# Side-chain replacements in a minibinder against a Streptomyces MerR regulator

The site on this MerR family transcriptional regulator from Streptomyces posed a problem of mixed chemistry. Phenylalanine, valine, cysteine and proline offered nonpolar surface, but acidic side chains lay close by, and covering such a patch risks stripping water from the neighbouring charges. The binder was an 82-residue, three-helix protein that met the site mainly through helices 1 and 2. All structures and outcomes here were computed, not measured.

Target sequence: MTTAILPGVSRFSIGALARAGGVSVDAIRFYEREGLLPAVERTAGDHRRYPPEALDRLDFIRVGQRLGLRLEEIKELADACEQVPDCPVTHAVEVLRGRITAVERQVEELTGLRDRLVRVVERMESHRDGDDFTTGGLVPLPGTEDAR

Starting binder: SRRRRAFIARLERIRDSFRALLRALGPETGGHLLRDFAKHLERAVEEFARSEEERREYRRIAQLFVEEQDAEVRRARREAAQ

Computed backbone of the complex, before any changes:
Amino acid sequence: MTTAILPGVSRFSIGALARAGGVSVDAIRFYEREGLLPAVERTAGDHRRYPPEALDRLDFIRVGQRLGLRLEEIKELADACEQVPDCPVTHAVEVLRGRITAVERQVEELTGLRDRLVRVVERMESHRDGDDFTTGGLVPLPGTEDAR
Amino acid sequence: SRRRRAFIARLERIRDSFRALLRALGPETGGHLLRDFAKHLERAVEEFARSEEERREYRRIAQLFVEEQDAEVRRARREAAQ
Repeated sequence: MTTAILPGVSRFSIGALARAGGVSVDAIRFYEREGLLPAVERTAGDHRRYPPEALDRLDFIRVGQRLGLRLEEIKELADACEQVPDCPVTHAVEVLRGRITAVERQVEELTGLRDRLVRVVERMESHRDGDDFTTGGLVPLPGTEDAR
Repeated sequence: SRRRRAFIARLERIRDSFRALLRALGPETGGHLLRDFAKHLERAVEEFARSEEERREYRRIAQLFVEEQDAEVRRARREAAQ
């Protein structure tokens, strides 16, 4: 059972948490600064000790990153219970749909770029083929007097 | 009672959300989702209970829900490991 009767004692050093969570110590420090990990108290010897829920949180963060979510979106999804008291699925769906829309827009932009590059290359290749300078055929740049 | 039925209905809606999220995000998220689930159930106990006796009863019901979902997480993890 994962229900917490929390004794208030952290169970992981930062290094142990990093190993268990499959991340670097620097990543843990970064997540703390960004508010993605729960606050932790220093204990004997001023070492940070992380409770078991920190590992659960890291596992969640890792899944969110594999899905391509931004850190803010991961935080919104991870904290859904605090923002939606009775149905976190609706909020989670909103976050994910927003990301899908952003990705779809990016695909459209990249497709347009690809199409433009193809057209530029085709024009250049037609110019080279028709520009057999030995034949006198030219496709001049706009504004040249050789324009046909 | 009407309040008890409303409490159970609330827990069932929260459970359904938990299961949908677990299915969509995968068993690796199960620990986090289960902790969130437990938090929501605690809030429901505090919202609905009007006496110490009701609080104990509703907490007992909530614990059964948590235990059921914990088992679901463990099952999902075993299946993913195959």

Each step made replacements in the best design so far and was compared with it. Replaced residues always belonged to the binder.

## 1. His32Phe + His40Asn

Both histidines sat on helix 2. His32 lay against target Asp56, Arg57, Phe60 and Ala78, hydrogen bonding to the Ala78 backbone. His40 touched target Cys81 and Pro85 and hydrogen bonded to the backbone of Cys81 and Val84. The pair was predicted to destabilize the complex greatly. No reliable binding geometry emerged, so neither replacement could be blamed individually.

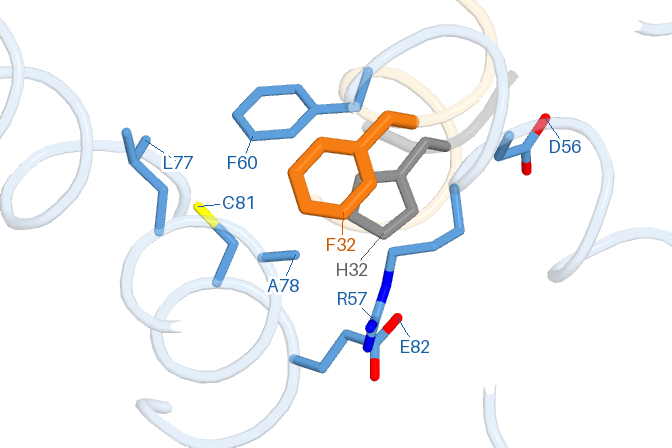
His32Phe near target Asp56, Phe60 and Ala78, with the old side chain gray, the new one orange and target residues blue. These views use one predicted model apiece and draw its polar contacts as dashes; the text follows the consensus of the predictions, so the two can differ.

## 2. Glu28His + Gln63Leu

Glu28 on helix 2 touched target Val63 and formed a salt bridge with Arg66, while Gln63 on helix 3 grazed target Met1 and Thr3. A large destabilization was predicted, and the binder could not be placed with confidence. Histidine lacks a negative charge, making loss of the salt bridge a plausible cause.

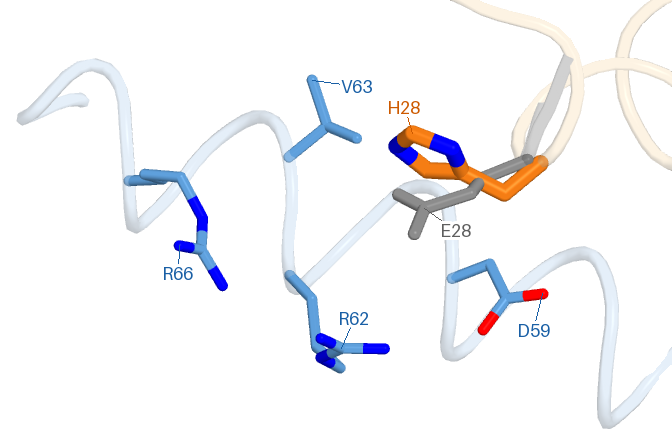
Glu28His beside target Val63 and Arg66.

## 3. His32Lys + Leu33Ile

This step altered His32, lodged among target Asp56, Arg57, Phe60 and Ala78, and its neighbour Leu33, which brushed target Phe60. The modelled complex was far less stable, with no dependable arrangement. Lysine may have brought a charge into a partly nonpolar site near target Arg57, and isoleucine generally suits helices less well than leucine.

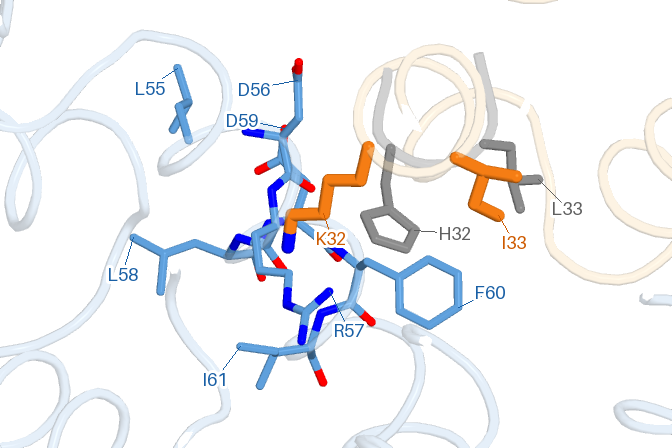
His32Lys + Leu33Ile laid onto the earlier design's pose, near target Asp56, Arg57 and Phe60.

## 4. Leu21Lys + Asp70Pro

Leu21 on helix 1 rested on target Val89; Asp70 on helix 3 had no lasting target contact. Together the replacements were predicted to destabilize the complex severely. The binding geometry was uncertain, but a charge against valine or a proline disrupting helix 3 could each have been responsible.

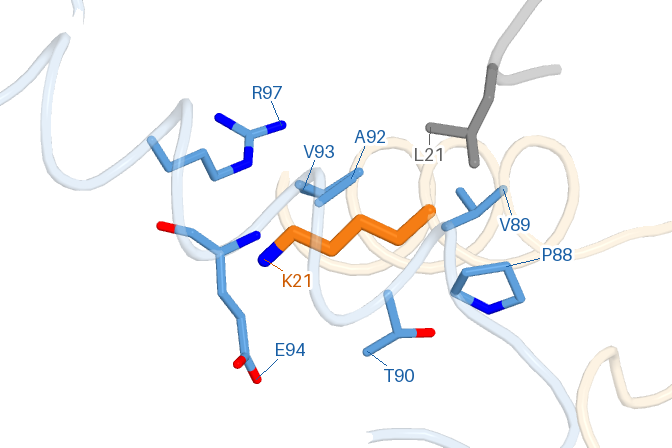
Leu21Lys superimposed on the earlier design's pose, near target Pro88, Val89 and Ala92.

## 5. His32Tyr + Arg74Met

His32, hydrogen bonded to the backbone of target Ala78, was replaced along with Arg74, a helix 3 residue without a steady target partner. Predicted stability fell sharply, and no trustworthy pose remained. Tyrosine's longer, hydroxyl-tipped side chain may have fitted poorly, though its effect was not isolated.

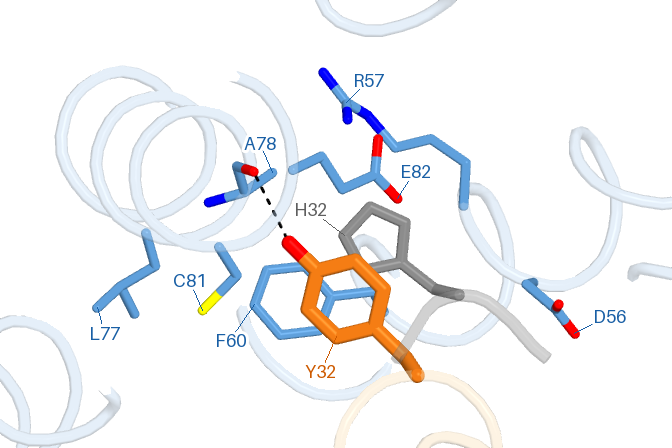
His32Tyr among target Asp56, Phe60, Ala78 and Cys81.

## 6. Asp36Ala + His40Asn

One turn apart on helix 2, Asp36 and His40 both touched target Cys81. His40 also met target Pro85 and hydrogen bonded to the backbone of Cys81 and Val84. These replacements were predicted to stabilize the complex greatly, and both were carried forward.

Ala36 nestled against target Cys81 and Glu82, while Asn40 kept the hydrogen bond to Cys81. Elsewhere, binder Arg35 gained contact with target Leu6, and binder Gln63 and Val66 with target Ile5. Binder Ile14, Leu25 and His32 parted from target Asp86, Leu77 and Arg57, respectively. Alanine probably helped by removing a negative charge near target Glu82 and by favoring the helix, but neither replacement was tested alone.

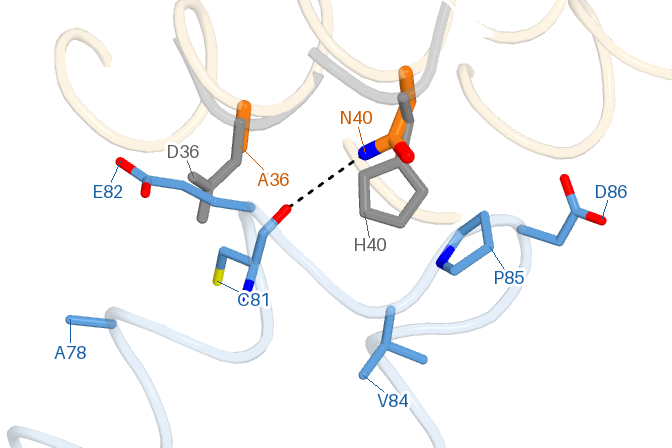
Asp36Ala + His40Asn beside target Cys81, Glu82 and Pro85.

## 7. Arg10Glu + Leu25Met

In the new best design so far, Arg10 on helix 1 formed a salt bridge with target Asp86, and Leu25 leaned on target Phe60. The prediction was a much less stable complex. Glu10 made no steady target contact, whereas Met25 retained target Phe60 and reached Leu96. Turning an attractive charge pair into a repulsive one seemed the likelier cause.

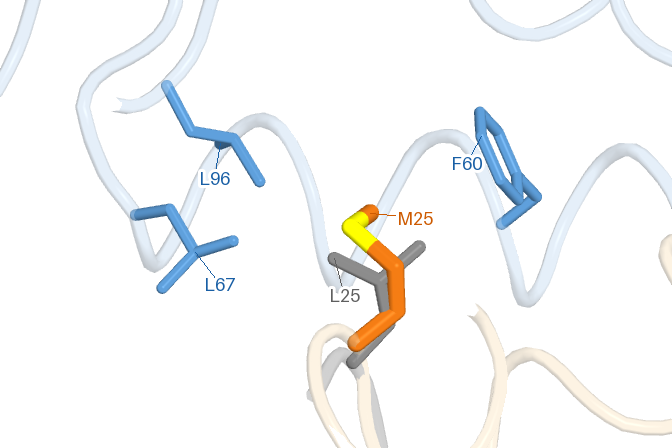
Leu25Met near target Phe60, Leu67 and Leu96.

## 8. Leu33Ala + Ala62Tyr

Leu33 now lay against target Cys81, and Ala62 on helix 3 just reached target Ile5. Replacing both was predicted to be strongly destabilizing, leaving the binder's position unresolved. Alanine may have left a gap at the interface, or tyrosine may have been too bulky for its surroundings.

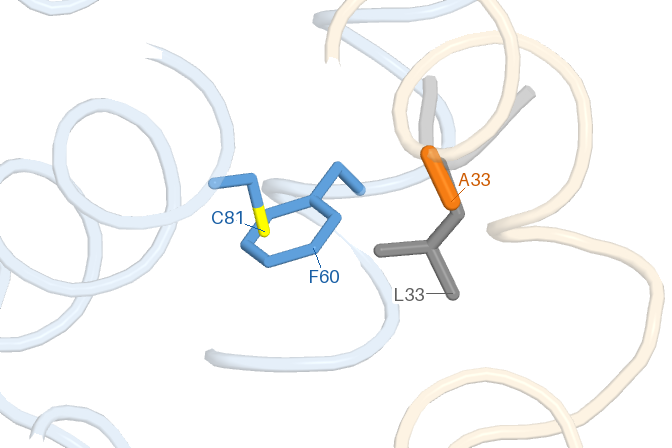
Leu33Ala beside target Phe60 and Cys81.

## 9. Leu34Ile + Arg43Met

On helix 2, Leu34 skimmed target Leu6, and Arg43 hydrogen bonded to the backbone of target Glu82. The computed complex lost stability. Ile34 made fuller contact with target Leu6, but Met43 only grazed target Pro85. Methionine's side chain cannot donate a hydrogen bond, and that loss may have outweighed the added packing.

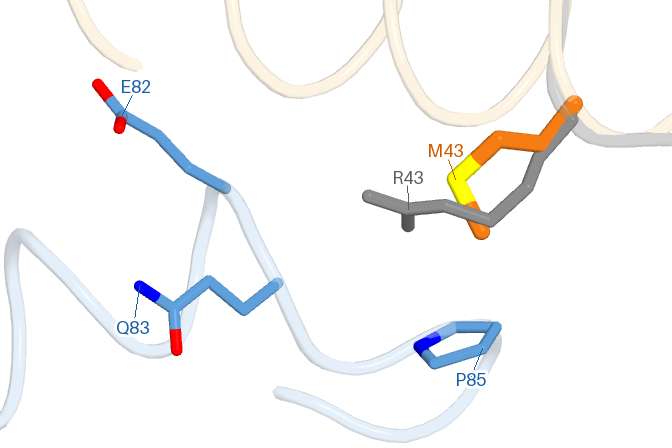
Arg43Met near target Glu82, Gln83 and Pro85.

## 10. Arg10Lys + Ser17Thr

Arg10 was paired with target Asp86, and Ser17, further along helix 1, sat against target Pro88. Although chemically conservative, the replacements were predicted to destabilize the complex greatly. Without a credible pose, the reason remained open: lysine has less reach than arginine, and threonine's extra methyl group might have crowded the proline.

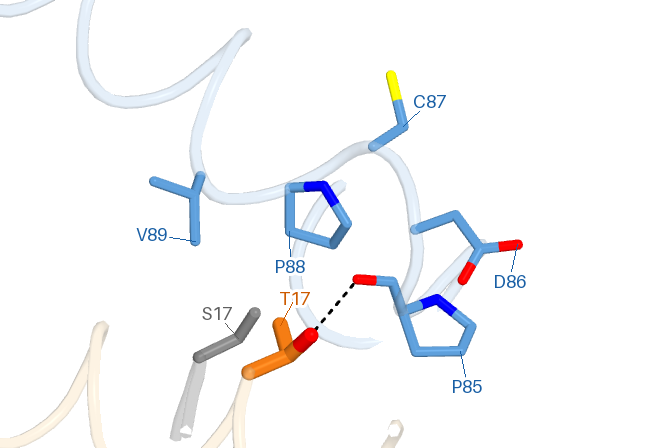
Ser17Thr beside target Asp86, Pro88 and Val89.

## 11. Leu33Phe + Glu42Asp

Leu33 contacted target Cys81, while Glu42, also on helix 2, contacted target Ile5. The pair was predicted to destabilize the complex. Phe33 touched target Phe60 and Cys81, and Asp42 had no steady target partner. Binder Leu25 lost target Phe60 and binder His32 lost target Asp56, suggesting that the new ring displaced its neighbours.

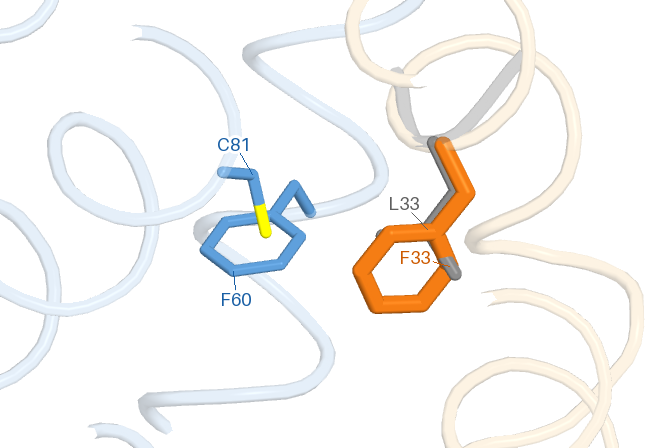
Leu33Phe with target Phe60 and Cys81.

## 12. Ala20Leu + His32Ser

Ala20 on helix 1 lightly touched target Val89. His32 lay against target Asp56, Phe60 and Ala78, still making its backbone hydrogen bond. A steep drop in stability was predicted, with no well-defined binding mode. Serine was perhaps too small to fill the space left by the ring, although Leu20 could also have contributed.

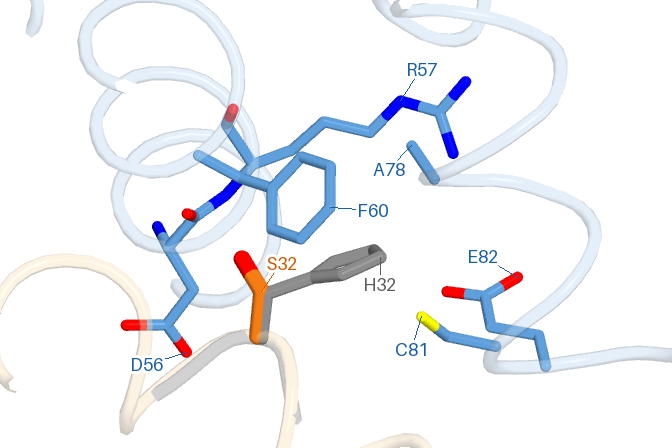
His32Ser laid onto the earlier design's pose, among target Asp56, Phe60 and Ala78.

## 13. Leu25Tyr + Arg35Lys

Leu25 rested on target Phe60. Arg35 on helix 2 touched target Leu6, Glu53 and Asp56, forming a salt bridge with the last. The replacements were predicted to destabilize the complex heavily, and the new contacts could not be assigned. Tyrosine may have crowded the nonpolar patch, while lysine kept the charge but lacked arginine's broad hydrogen-bonding group.

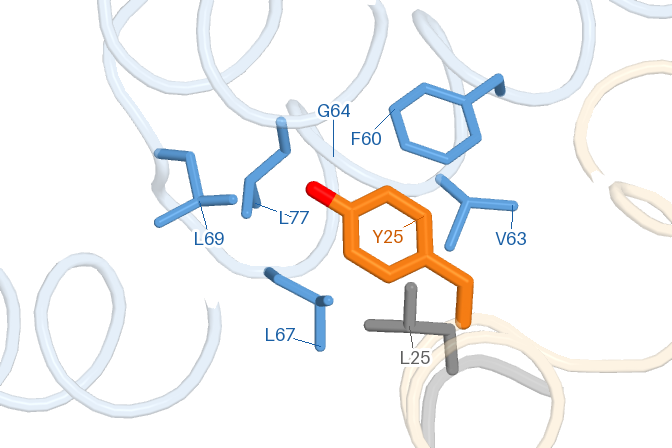
Leu25Tyr near target Phe60, Val63 and Leu67.

## 14. Arg13Tyr + Leu21Val

On helix 1, Arg13 had only marginal contact with target Asp86, and Leu21 covered target Pro88 and Val89. Predicted stability declined. Tyr13 lay against target Asp86 and hydrogen bonded to it, but Val21 scarcely reached Val89. Binder Arg35 also lost target Leu6, and binder Gln63 and Val66 lost target Ile5. The new hydrogen bond apparently did not make up for the lost packing.

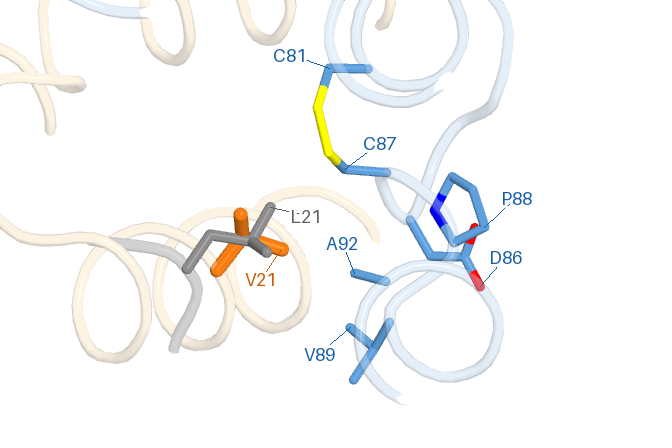
Leu21Val beside target Pro88 and Val89.

## 15. Ala36Lys + Arg43Tyr

Ala36 sat against target Cys81 and Glu82, and Arg43 hydrogen bonded to that glutamate's backbone. This variant was predicted to form a far less stable complex, of uncertain geometry. Despite the nearby acid, there may have been too little room for lysine, and tyrosine may not have reproduced arginine's hydrogen bond.

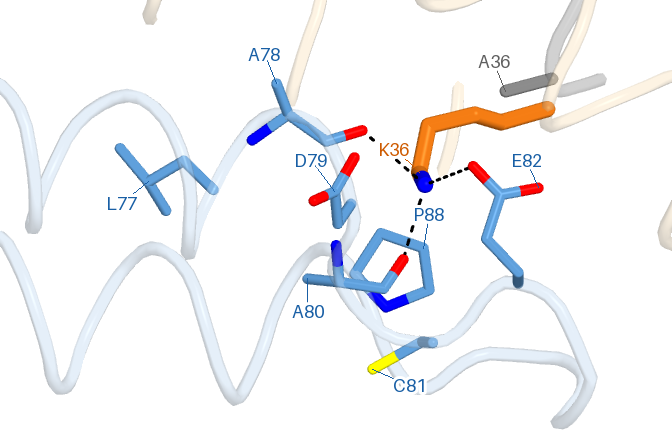
Ala36Lys near target Ala78, Cys81 and Glu82.

## 16. Arg13Ala + Lys39Ala

Arg13 brushed target Asp86, while Lys39 on helix 2 formed a salt bridge with target Glu82. Shortening both was predicted to destabilize the complex. Neither alanine held a target contact, so the likely cost was the lost salt bridge and reduced positive charge opposite an acidic surface.

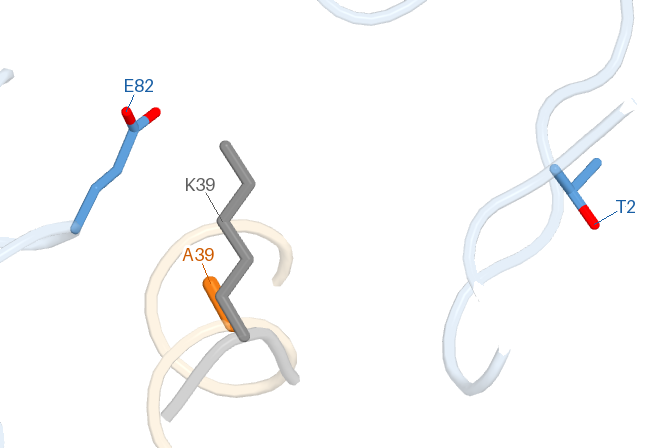
Lys39Ala with target Thr2 and Glu82.

## 17. His32Phe + Glu42Phe

His32 touched target Asp56, Phe60 and Ala78 and hydrogen bonded to the Ala78 backbone; Glu42 touched target Ile5. A large stabilization was predicted, and both replacements were carried forward.

Phe32 gave up the hydrogen bond but kept those neighbours and added target Arg57, Cys81 and Glu82. Phe42 had no steady target contact. Binder Phe18 gained target Cys81, while binder Leu25, Arg35 and Gln63 lost target Phe60, Leu6 and Ile5, respectively.

Broader packing by Phe32 was a plausible explanation, yet the same replacement had accompanied a large predicted loss in step 1. That variant differed from this one only in having Asp36 and Glu42. The ring may have needed the small Ala36 one turn away, though an indirect effect of Phe42 could not be excluded.

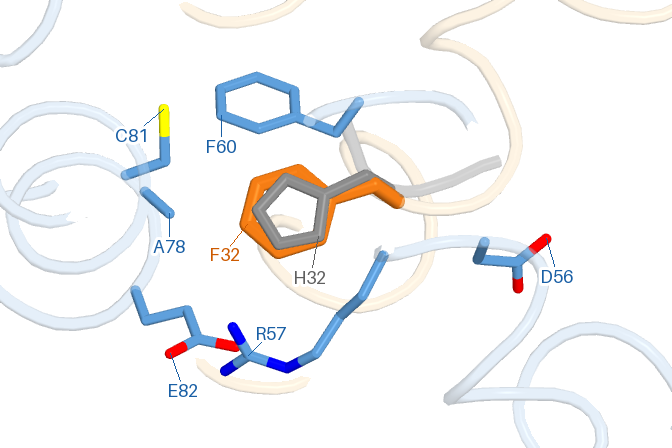
His32Phe among target Asp56, Arg57, Phe60, Ala78, Cys81 and Glu82.

## 18. Ser17Arg + Leu21Tyr

Ser17 met target Pro88, and Leu21 met target Pro88 and Val89. The replacements were predicted to destabilize the complex greatly. Arg17 touched target Asp86 and Val89, hydrogen bonding to the Asp86 backbone. Tyr21 touched target Pro88, Val89 and Ala92, hydrogen bonding to the backbone of Pro88 and Val89.

However, binder Ile14 lost target Pro85, binder Phe18 lost target Cys81, and the salt bridge from binder Lys39 to target Glu82 broke. The larger side chains may have propped the interface apart.

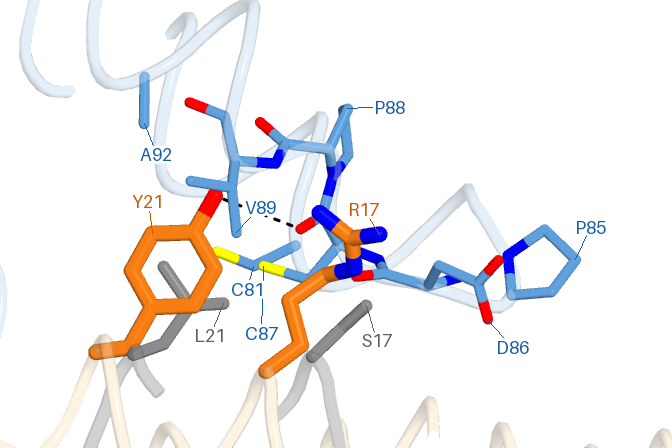
Ser17Arg + Leu21Tyr near target Asp86, Pro88, Val89 and Ala92.

## The final design and the target's preferences

The best design overall came from step 17 and carried His32Phe + Asp36Ala + His40Asn + Glu42Phe. Its complex was modelled with confidence and predicted to be far more stable than the starting one.

Final binder: SRRRRAFIARLERIRDSFRALLRALGPETGGFLLRAFAKNLFRAVEEFARSEEERREYRRIAQLFVEEQDAEVRRARREAAQ

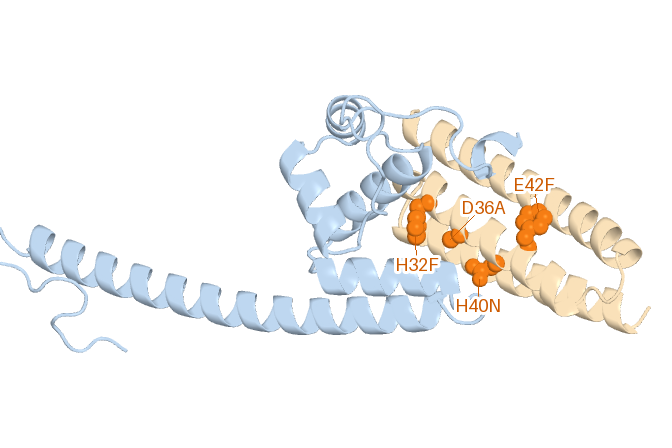
The whole final complex, with the target pale blue, the binder pale orange and side chains that differ from the start as orange spheres.

Because replacements came in pairs, preferences at single positions remained inferences. At the centre of binder helix 2, the predictions favored phenylalanine at 32, against target Phe60 and Ala78, together with a small, uncharged residue at 36 and a hydrogen-bond donor at 40 for the target Cys81 backbone. Around these, they favored keeping binder Glu28 opposite target Arg66, binder Arg35 opposite target Asp56, and binder Lys39 and Arg43 beside target Glu82. On helix 1, they favored a small Ser17 and a nonpolar Leu21 over target Pro88 and Val89, and keeping Arg10.

The predictions disfavored variants with lysine at binder positions 21, 32 or 36, serine or tyrosine at 32, added bulk at 17, or departures from leucine at 21, 25 and 33. They generally did not reward new contacts made at the expense of existing salt bridges.